# Designing a nanobody against Lactobacillus thiol reductase thioredoxin

The target is a thiol reductase thioredoxin from Lactobacillus: MNAKKADHLFTKKDRKDRYLYIGRPTCYYCRQYSPVLKDFSKLIKHKLYYLDVSASSKNDSYAFDVLQIPGTPTVMRINNGDVANAWVGGGKSASELYSFLKNN

The starting nanobody (VHH), numbered sequentially rather than by an antibody scheme: EVQLVESGGGLVQPGGSLRLSCAASGFTVNFARMSWVRQAPGKGLEWVSYIGFLGFIINYADSVKGRFTISRDNSKNTLYLQMNSLRAEDTASYYCARIRFSGRYYDVWGQGTLVTVSS

All structures and binding effects here are computer predictions, not measurements.

## Design 1: F56N/R98L/F101I

The starting nanobody is the first reference. Its Phe56 in CDR2 rests on target Pro70, while in CDR3, Arg98 forms a salt bridge with target Asp82 and Phe101 sits against target Phe10, Leu67 and Val83.

With these three swaps, predicted affinity is much lower, and the model cannot place the binder reliably. Two aromatic rings and a charge pair disappear together, so the loss cannot be pinned on any one swap.

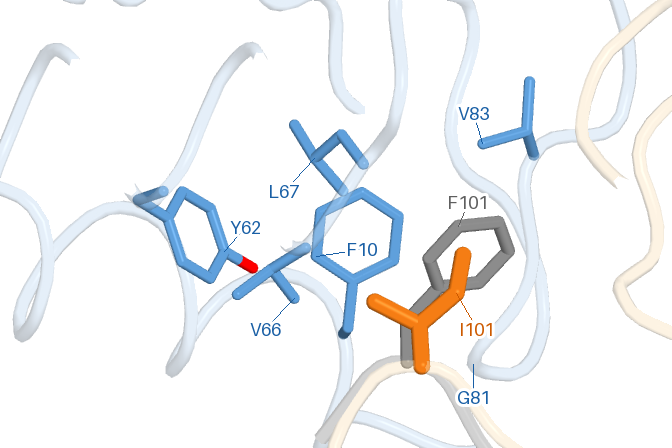
F101I near target Phe10, Leu67 and Val83, with the old side chain in gray, the new one in orange and target residues in blue. Each close-up shows one of several predicted models, with close polar atoms joined by dashes; a bond that most other predictions lack is treated as absent in the text.

## Design 2: F56L

Here only binder Phe56, the ring on target Pro70, is replaced. Predicted affinity is again far lower, with no dependable binding mode. Leucine is still hydrophobic, so that property alone seems insufficient. Aromatic faces stack well on proline rings, and a branched aliphatic chain probably cannot reproduce the fit.

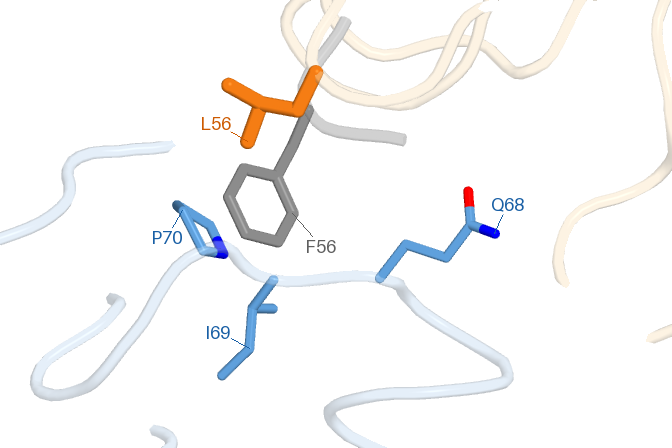
F56L beside target Gln68, Ile69 and Pro70.

## Design 3: F31Y/F101L/S102K

Phe31 in the binder's CDR1 lies along the target strand from Val83 to Ala86. In CDR3, Phe101 covers the patch around target Leu67, and Ser102 hydrogen-bonds to target Asp7.

The combination has much lower predicted affinity and an uncertain pose. Lysine could in principle pair with Asp7, but any such benefit fails to rescue the design. The added hydroxyl at 31, the lost ring at 101 and the longer chain at 102 are all possible causes.

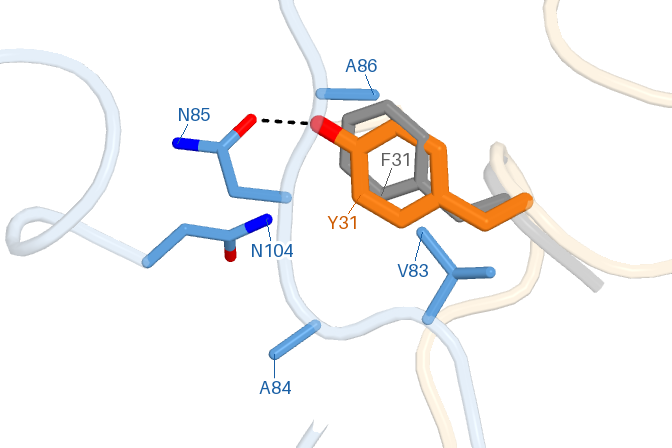
F31Y along target Val83, Ala84, Asn85 and Ala86.

## Design 4: F53I

Phe53 in CDR2 reaches target Ile69, Pro70, Met76 and Ala86, linking a loop to the neighboring strands. Isoleucine here leaves predicted affinity sharply lower, and no convincing complex emerges. The shorter, beta-branched side chain likely cannot span this hydrophobic hollow.

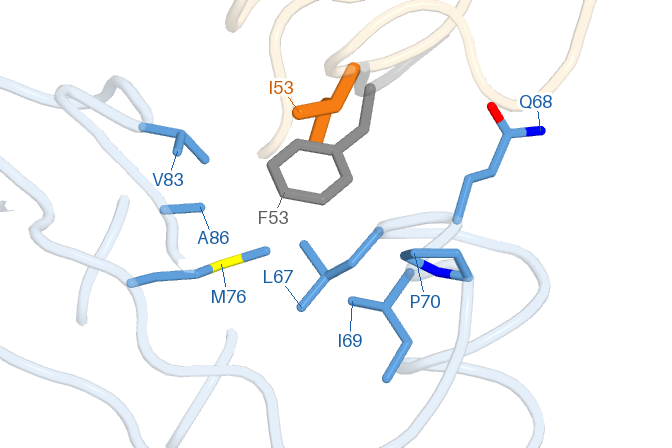
F53I among target Ile69, Pro70, Met76 and Ala86.

## Design 5: F31R/F56M/R98H

These swaps replace the binder's ring on the target's Val83 to Ala86 strand, its ring on Pro70 and one of its salt bridges to Asp82.

Predicted affinity comes out far lower, and the binder's position is unresolved. Arginine brings charge to a largely nonpolar contact, methionine has no ring to stack, and histidine is short and mostly neutral. Any of these could matter.

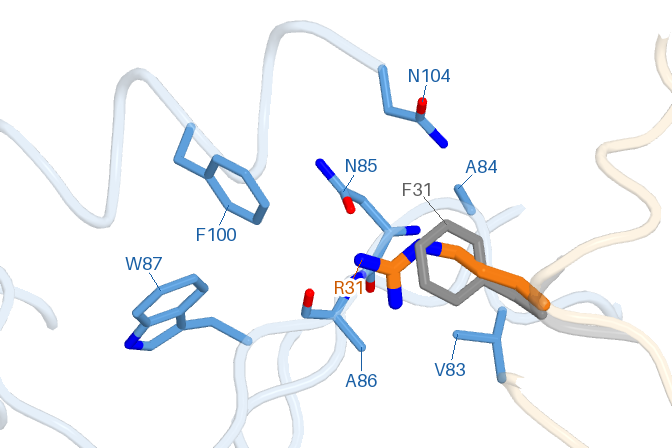
F31R near target Val83 to Trp87, with the variant overlaid on the reference pose.

## Design 6: Y50L

Binder Tyr50 in CDR2 both packs against target Gln68 and hydrogen-bonds to it. With leucine, predicted affinity is much lower and the docking becomes unreliable. The swap removes hydroxyl and ring at once, so the contact looks important, but we cannot tell which feature counts more.

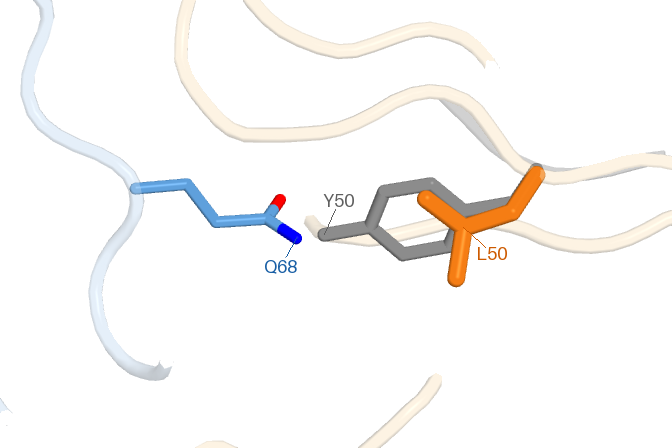
Y50L next to target Gln68.

## Design 7: F31Y/R33G/F101Y

Binder Phe31 and Phe101, which flank target Val83, each gain a hydroxyl. Arg33 in CDR1, which hydrogen-bonds to the backbone of target Val66, becomes glycine.

The result is a far lower predicted affinity, without a trustworthy pose. Burying an unpaired hydroxyl is costly, and glycine may loosen the loop. F31Y also appears in design 3, which makes it a suspect, but neither design isolates it.

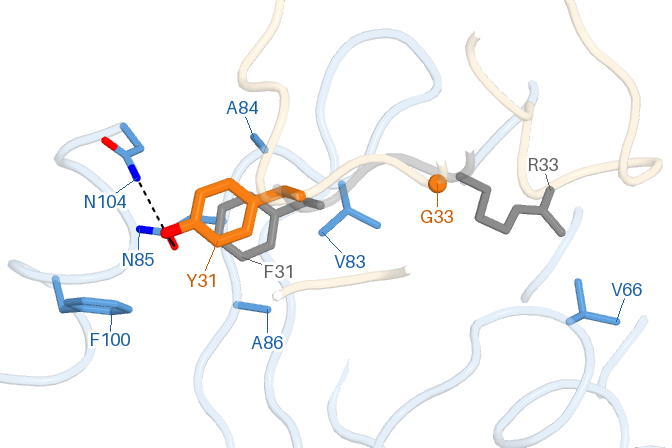
F31Y and R33G with target Val66 and the Val83 to Ala86 strand.

## Design 8: L54I

Leu54 in CDR2 touches target Pro70. Swapping it for its isomer gives a higher predicted affinity, and this design becomes the reference.

Ile54 keeps the Pro70 contact, and its neighbor Phe53 now also reaches target Val88. Moving the branch point closer to the backbone may settle the loop so that the adjacent ring packs more fully.

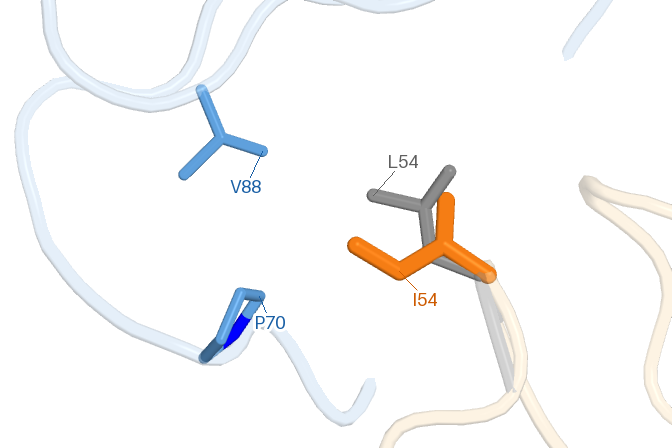
L54I with target Pro70 and Val88.

## Design 9: F31T/F53L/I54L

In the new reference, binder Phe31 covers target Val83 to Ala86, Phe53 touches Ile69, Pro70, Met76, Ala86 and Val88, and Ile54 rests on Pro70. After the three swaps, predicted affinity is much lower.

Thr31 hydrogen-bonds to the target's Val83 backbone, but packs only against Val83 and Asn85. Leu53 retains just Ile69, Leu54 merely grazes Ala86 and Val88, and binder Phe56 loses a contact with Ile69. The new hydrogen bond apparently cannot pay for so much lost packing, although each swap's share is unknown.

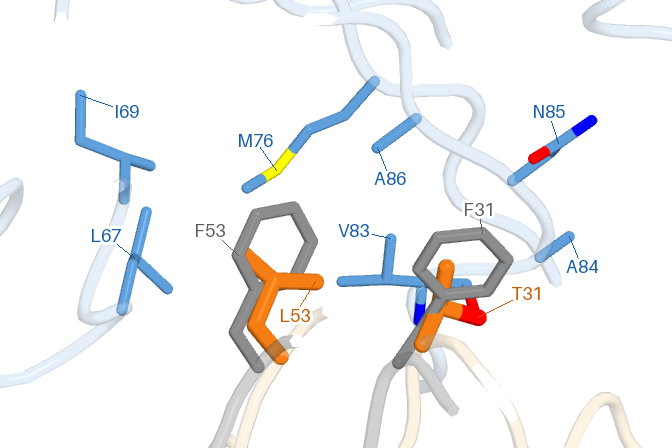
F53L and F31T near target Ile69, Met76 and Val83 to Ala86.

## Design 10: N30E/R33P/I54M

In CDR1, Asn30 has no lasting contact with the target, and Arg33 bonds to the backbone of target Val66. In CDR2, Ile54 sits on target Pro70. Predicted affinity is higher with this trio, so all three swaps carry forward as the reference.

Neither Glu30 nor Pro33 makes a steady contact, while Met54 packs against target Val88. Binder Phe53 trades Val88 for Val83, and binder Arg104 takes over the hydrogen bond to the Val66 backbone. Binder Arg100 is also no longer close to target Lys13, which may ease repulsion between the two positive charges. Proline could stiffen CDR1 and methionine could fit the strand better, but this design cannot separate those effects.

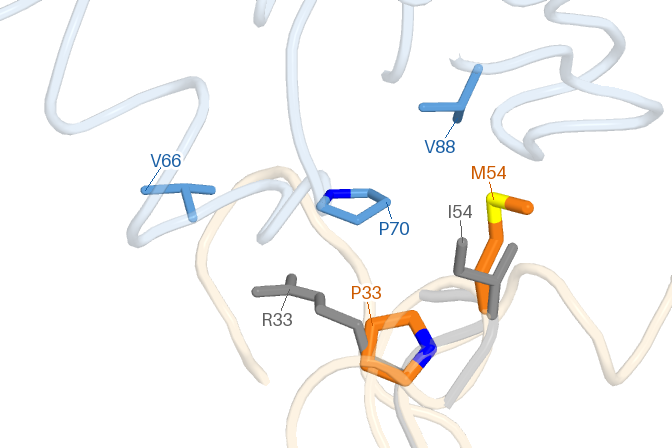
I54M and R33P with target Val66, Pro70 and Val88.

## Design 11: E30N

This returns binder Glu30, which has no stable partner on the target, to asparagine. Predicted affinity is essentially unchanged, and the reference keeps Glu30.

Asn30 makes no steady contact either. The gain in design 10 therefore probably comes from R33P, I54M or both.

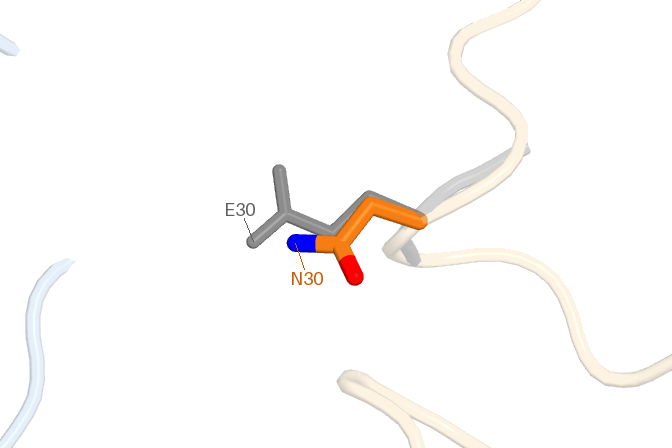
E30N, with no target residue close enough to be drawn.

## Design 12: P33K

Binder Pro33 also lacks a consistent target contact. Putting lysine there makes predicted affinity far lower and leaves the pose in doubt.

Lost contacts do not explain this, and positive charge alone is a poor explanation because the starting design has arginine here. Proline may hold CDR1 in a useful shape, or lysine may crowd Arg104 now that it binds target Val66.

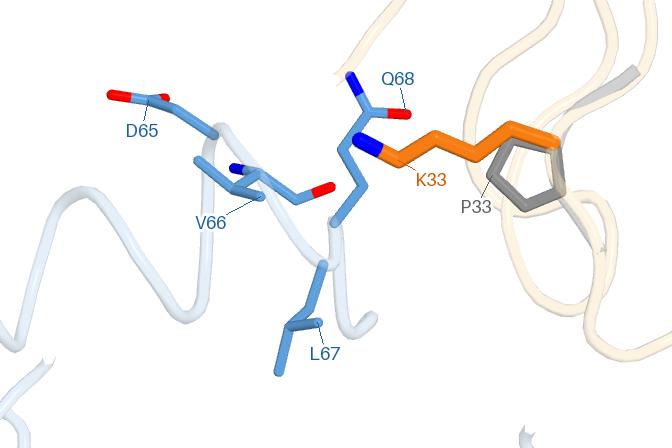
P33K near target Asp65 to Gln68, with the variant overlaid on the reference pose.

## Design 13: R104Y

Arg104 in the binder's CDR3 donates a hydrogen bond to the backbone of target Val66. With tyrosine, predicted affinity stays about level, and the reference retains arginine.

Tyr104 only brushes target Val66 and Gln68. The hydrogen bond thus seems dispensable, perhaps because water competes for it or because light contact from the ring compensates.

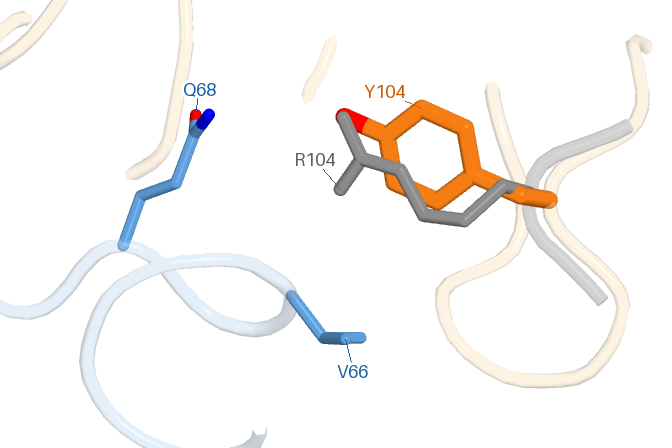
R104Y beside target Val66 and Gln68.

## Design 14: F101K

Binder Phe101 nestles against target Phe10, Leu67 and Val83. Predicted affinity is much lower with lysine, and the model finds no reliable arrangement.

This swap isolates position 101, and it suggests that the hydrophobic patch cannot accept a charge in place of a ring. Ile, Leu and Tyr appeared here only alongside other swaps, so the case against them is weaker.

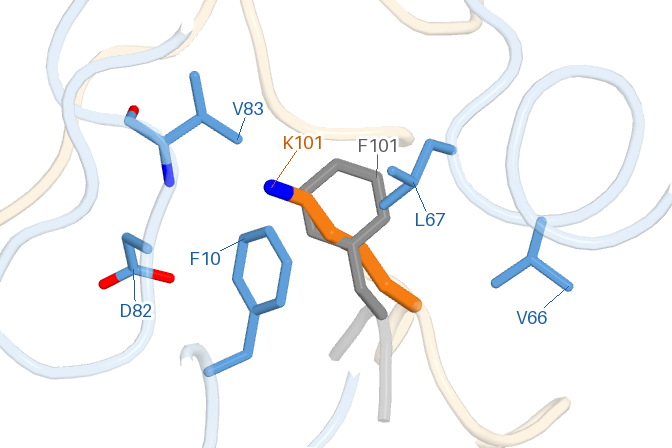
F101K facing target Phe10, Leu67 and Val83.

## Design 15: F31H/R100Y/R104F

Binder Phe31 lies on target Val83 to Ala86. Arg100 forms a salt bridge with target Asp82 and a hydrogen bond to the Gly81 backbone, and Arg104 bonds to the Val66 backbone.

Far lower predicted affinity follows, along with an ill-defined pose. Since position 104 tolerates tyrosine, the likelier causes are the more polar ring at 31 and the loss of Arg100's interactions.

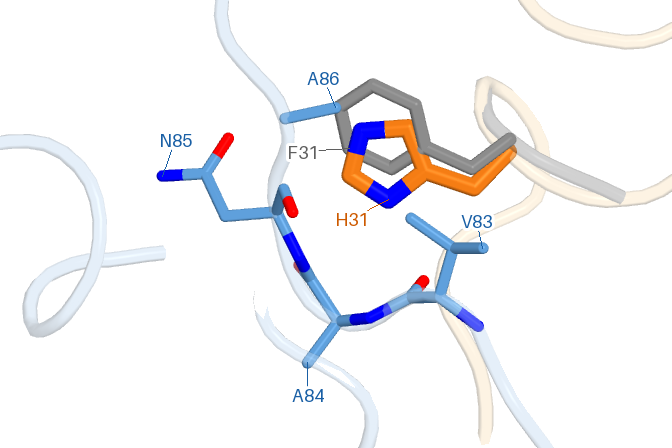
F31H against target Val83 to Ala86, with the variant overlaid on the reference pose.

## Design 16: M54A

Binder Met54 leans on target Val88. Trimming it to alanine leaves predicted affinity much lower, with no well-supported binding mode. Leu, Ile and Met each support a modelled interface from this position, so a methyl group is probably too small to reach Pro70 or Val88.

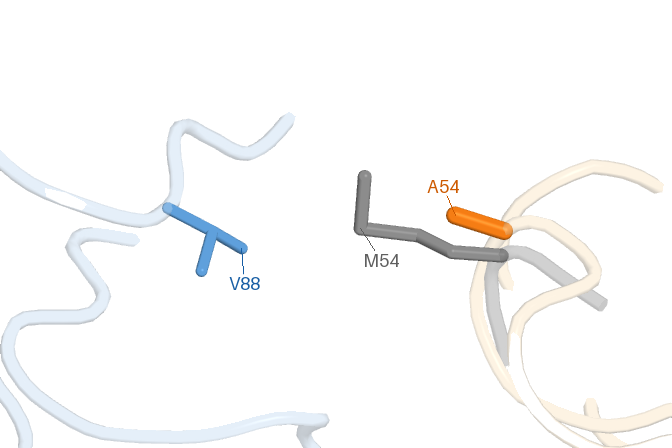
M54A near target Val88.

## Design 17: I57Q

Ile57 in CDR2 packs against target Gln68, as does binder Tyr50. For the glutamine variant, predicted affinity is far lower and the binder's placement is uncertain. Although Gln68 has a polar tip, it seems to benefit from a firm nonpolar neighbor, which a flexible amide would not provide.

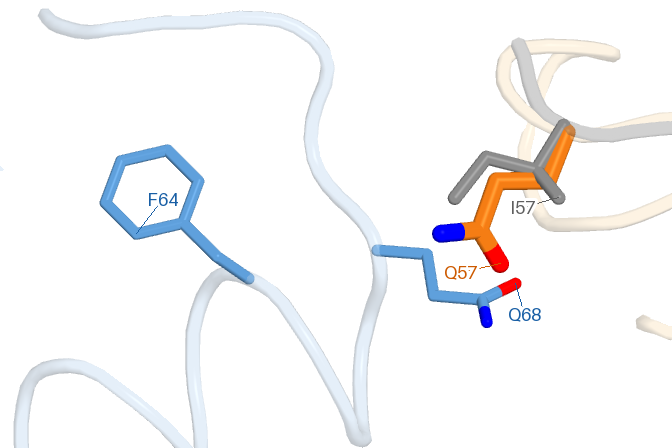
I57Q near target Phe64 and Gln68, with the variant overlaid on the reference pose.

## What this target wants from a binder

Design 10 is the best overall. It differs from the start by N30E/R33P/L54M, with much higher predicted affinity and a confidently modelled interface.

Its sequence: EVQLVESGGGLVQPGGSLRLSCAASGFTVEFAPMSWVRQAPGKGLEWVSYIGFMGFIINYADSVKGRFTISRDNSKNTLYLQMNSLRAEDTASYYCARIRFSGRYYDVWGQGTLVTVSS

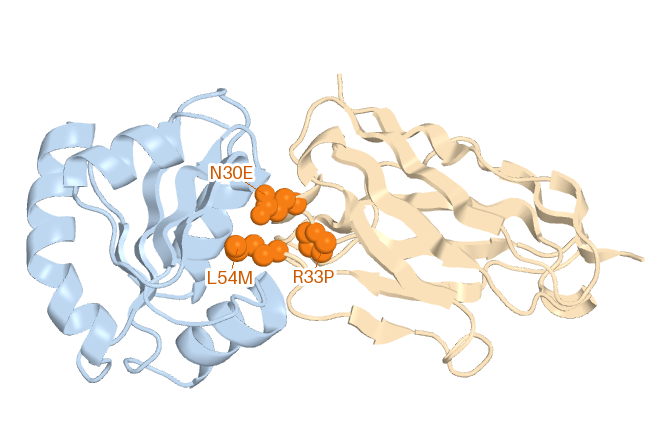
The final complex, with the target in pale blue, the binder in pale orange and side chains that differ from the start as orange spheres.

The predictions favor aromatic rings on the target's hydrophobic surfaces: binder Phe53 in the hollow around Ile69, Pro70, Met76, Val83 and Ala86, Phe56 on Ile69 and Pro70, and Phe101 on Phe10, Leu67 and Val83. They also favor Tyr50 and Ile57 around target Gln68, and a sizeable hydrophobic residue such as Met or Ile at binder position 54. Single swaps support each of these positions.

The evidence is less direct for binder Phe31 along the target's Val83 to Ala86 strand, Arg98 and Arg100 at target Asp82, and Ser102 at target Asp7. These were changed only in combinations, all with much lower predicted affinity, so keeping them is the safer choice.

Binder positions 30 and 104 appear to allow some variation. Position 33 is sensitive despite making no steady contact, and proline is favored over lysine there. Above all, the predictions argue against replacing the contact rings with aliphatic chains, shrinking position 54, or putting polar or charged groups where the binder relies on nonpolar packing.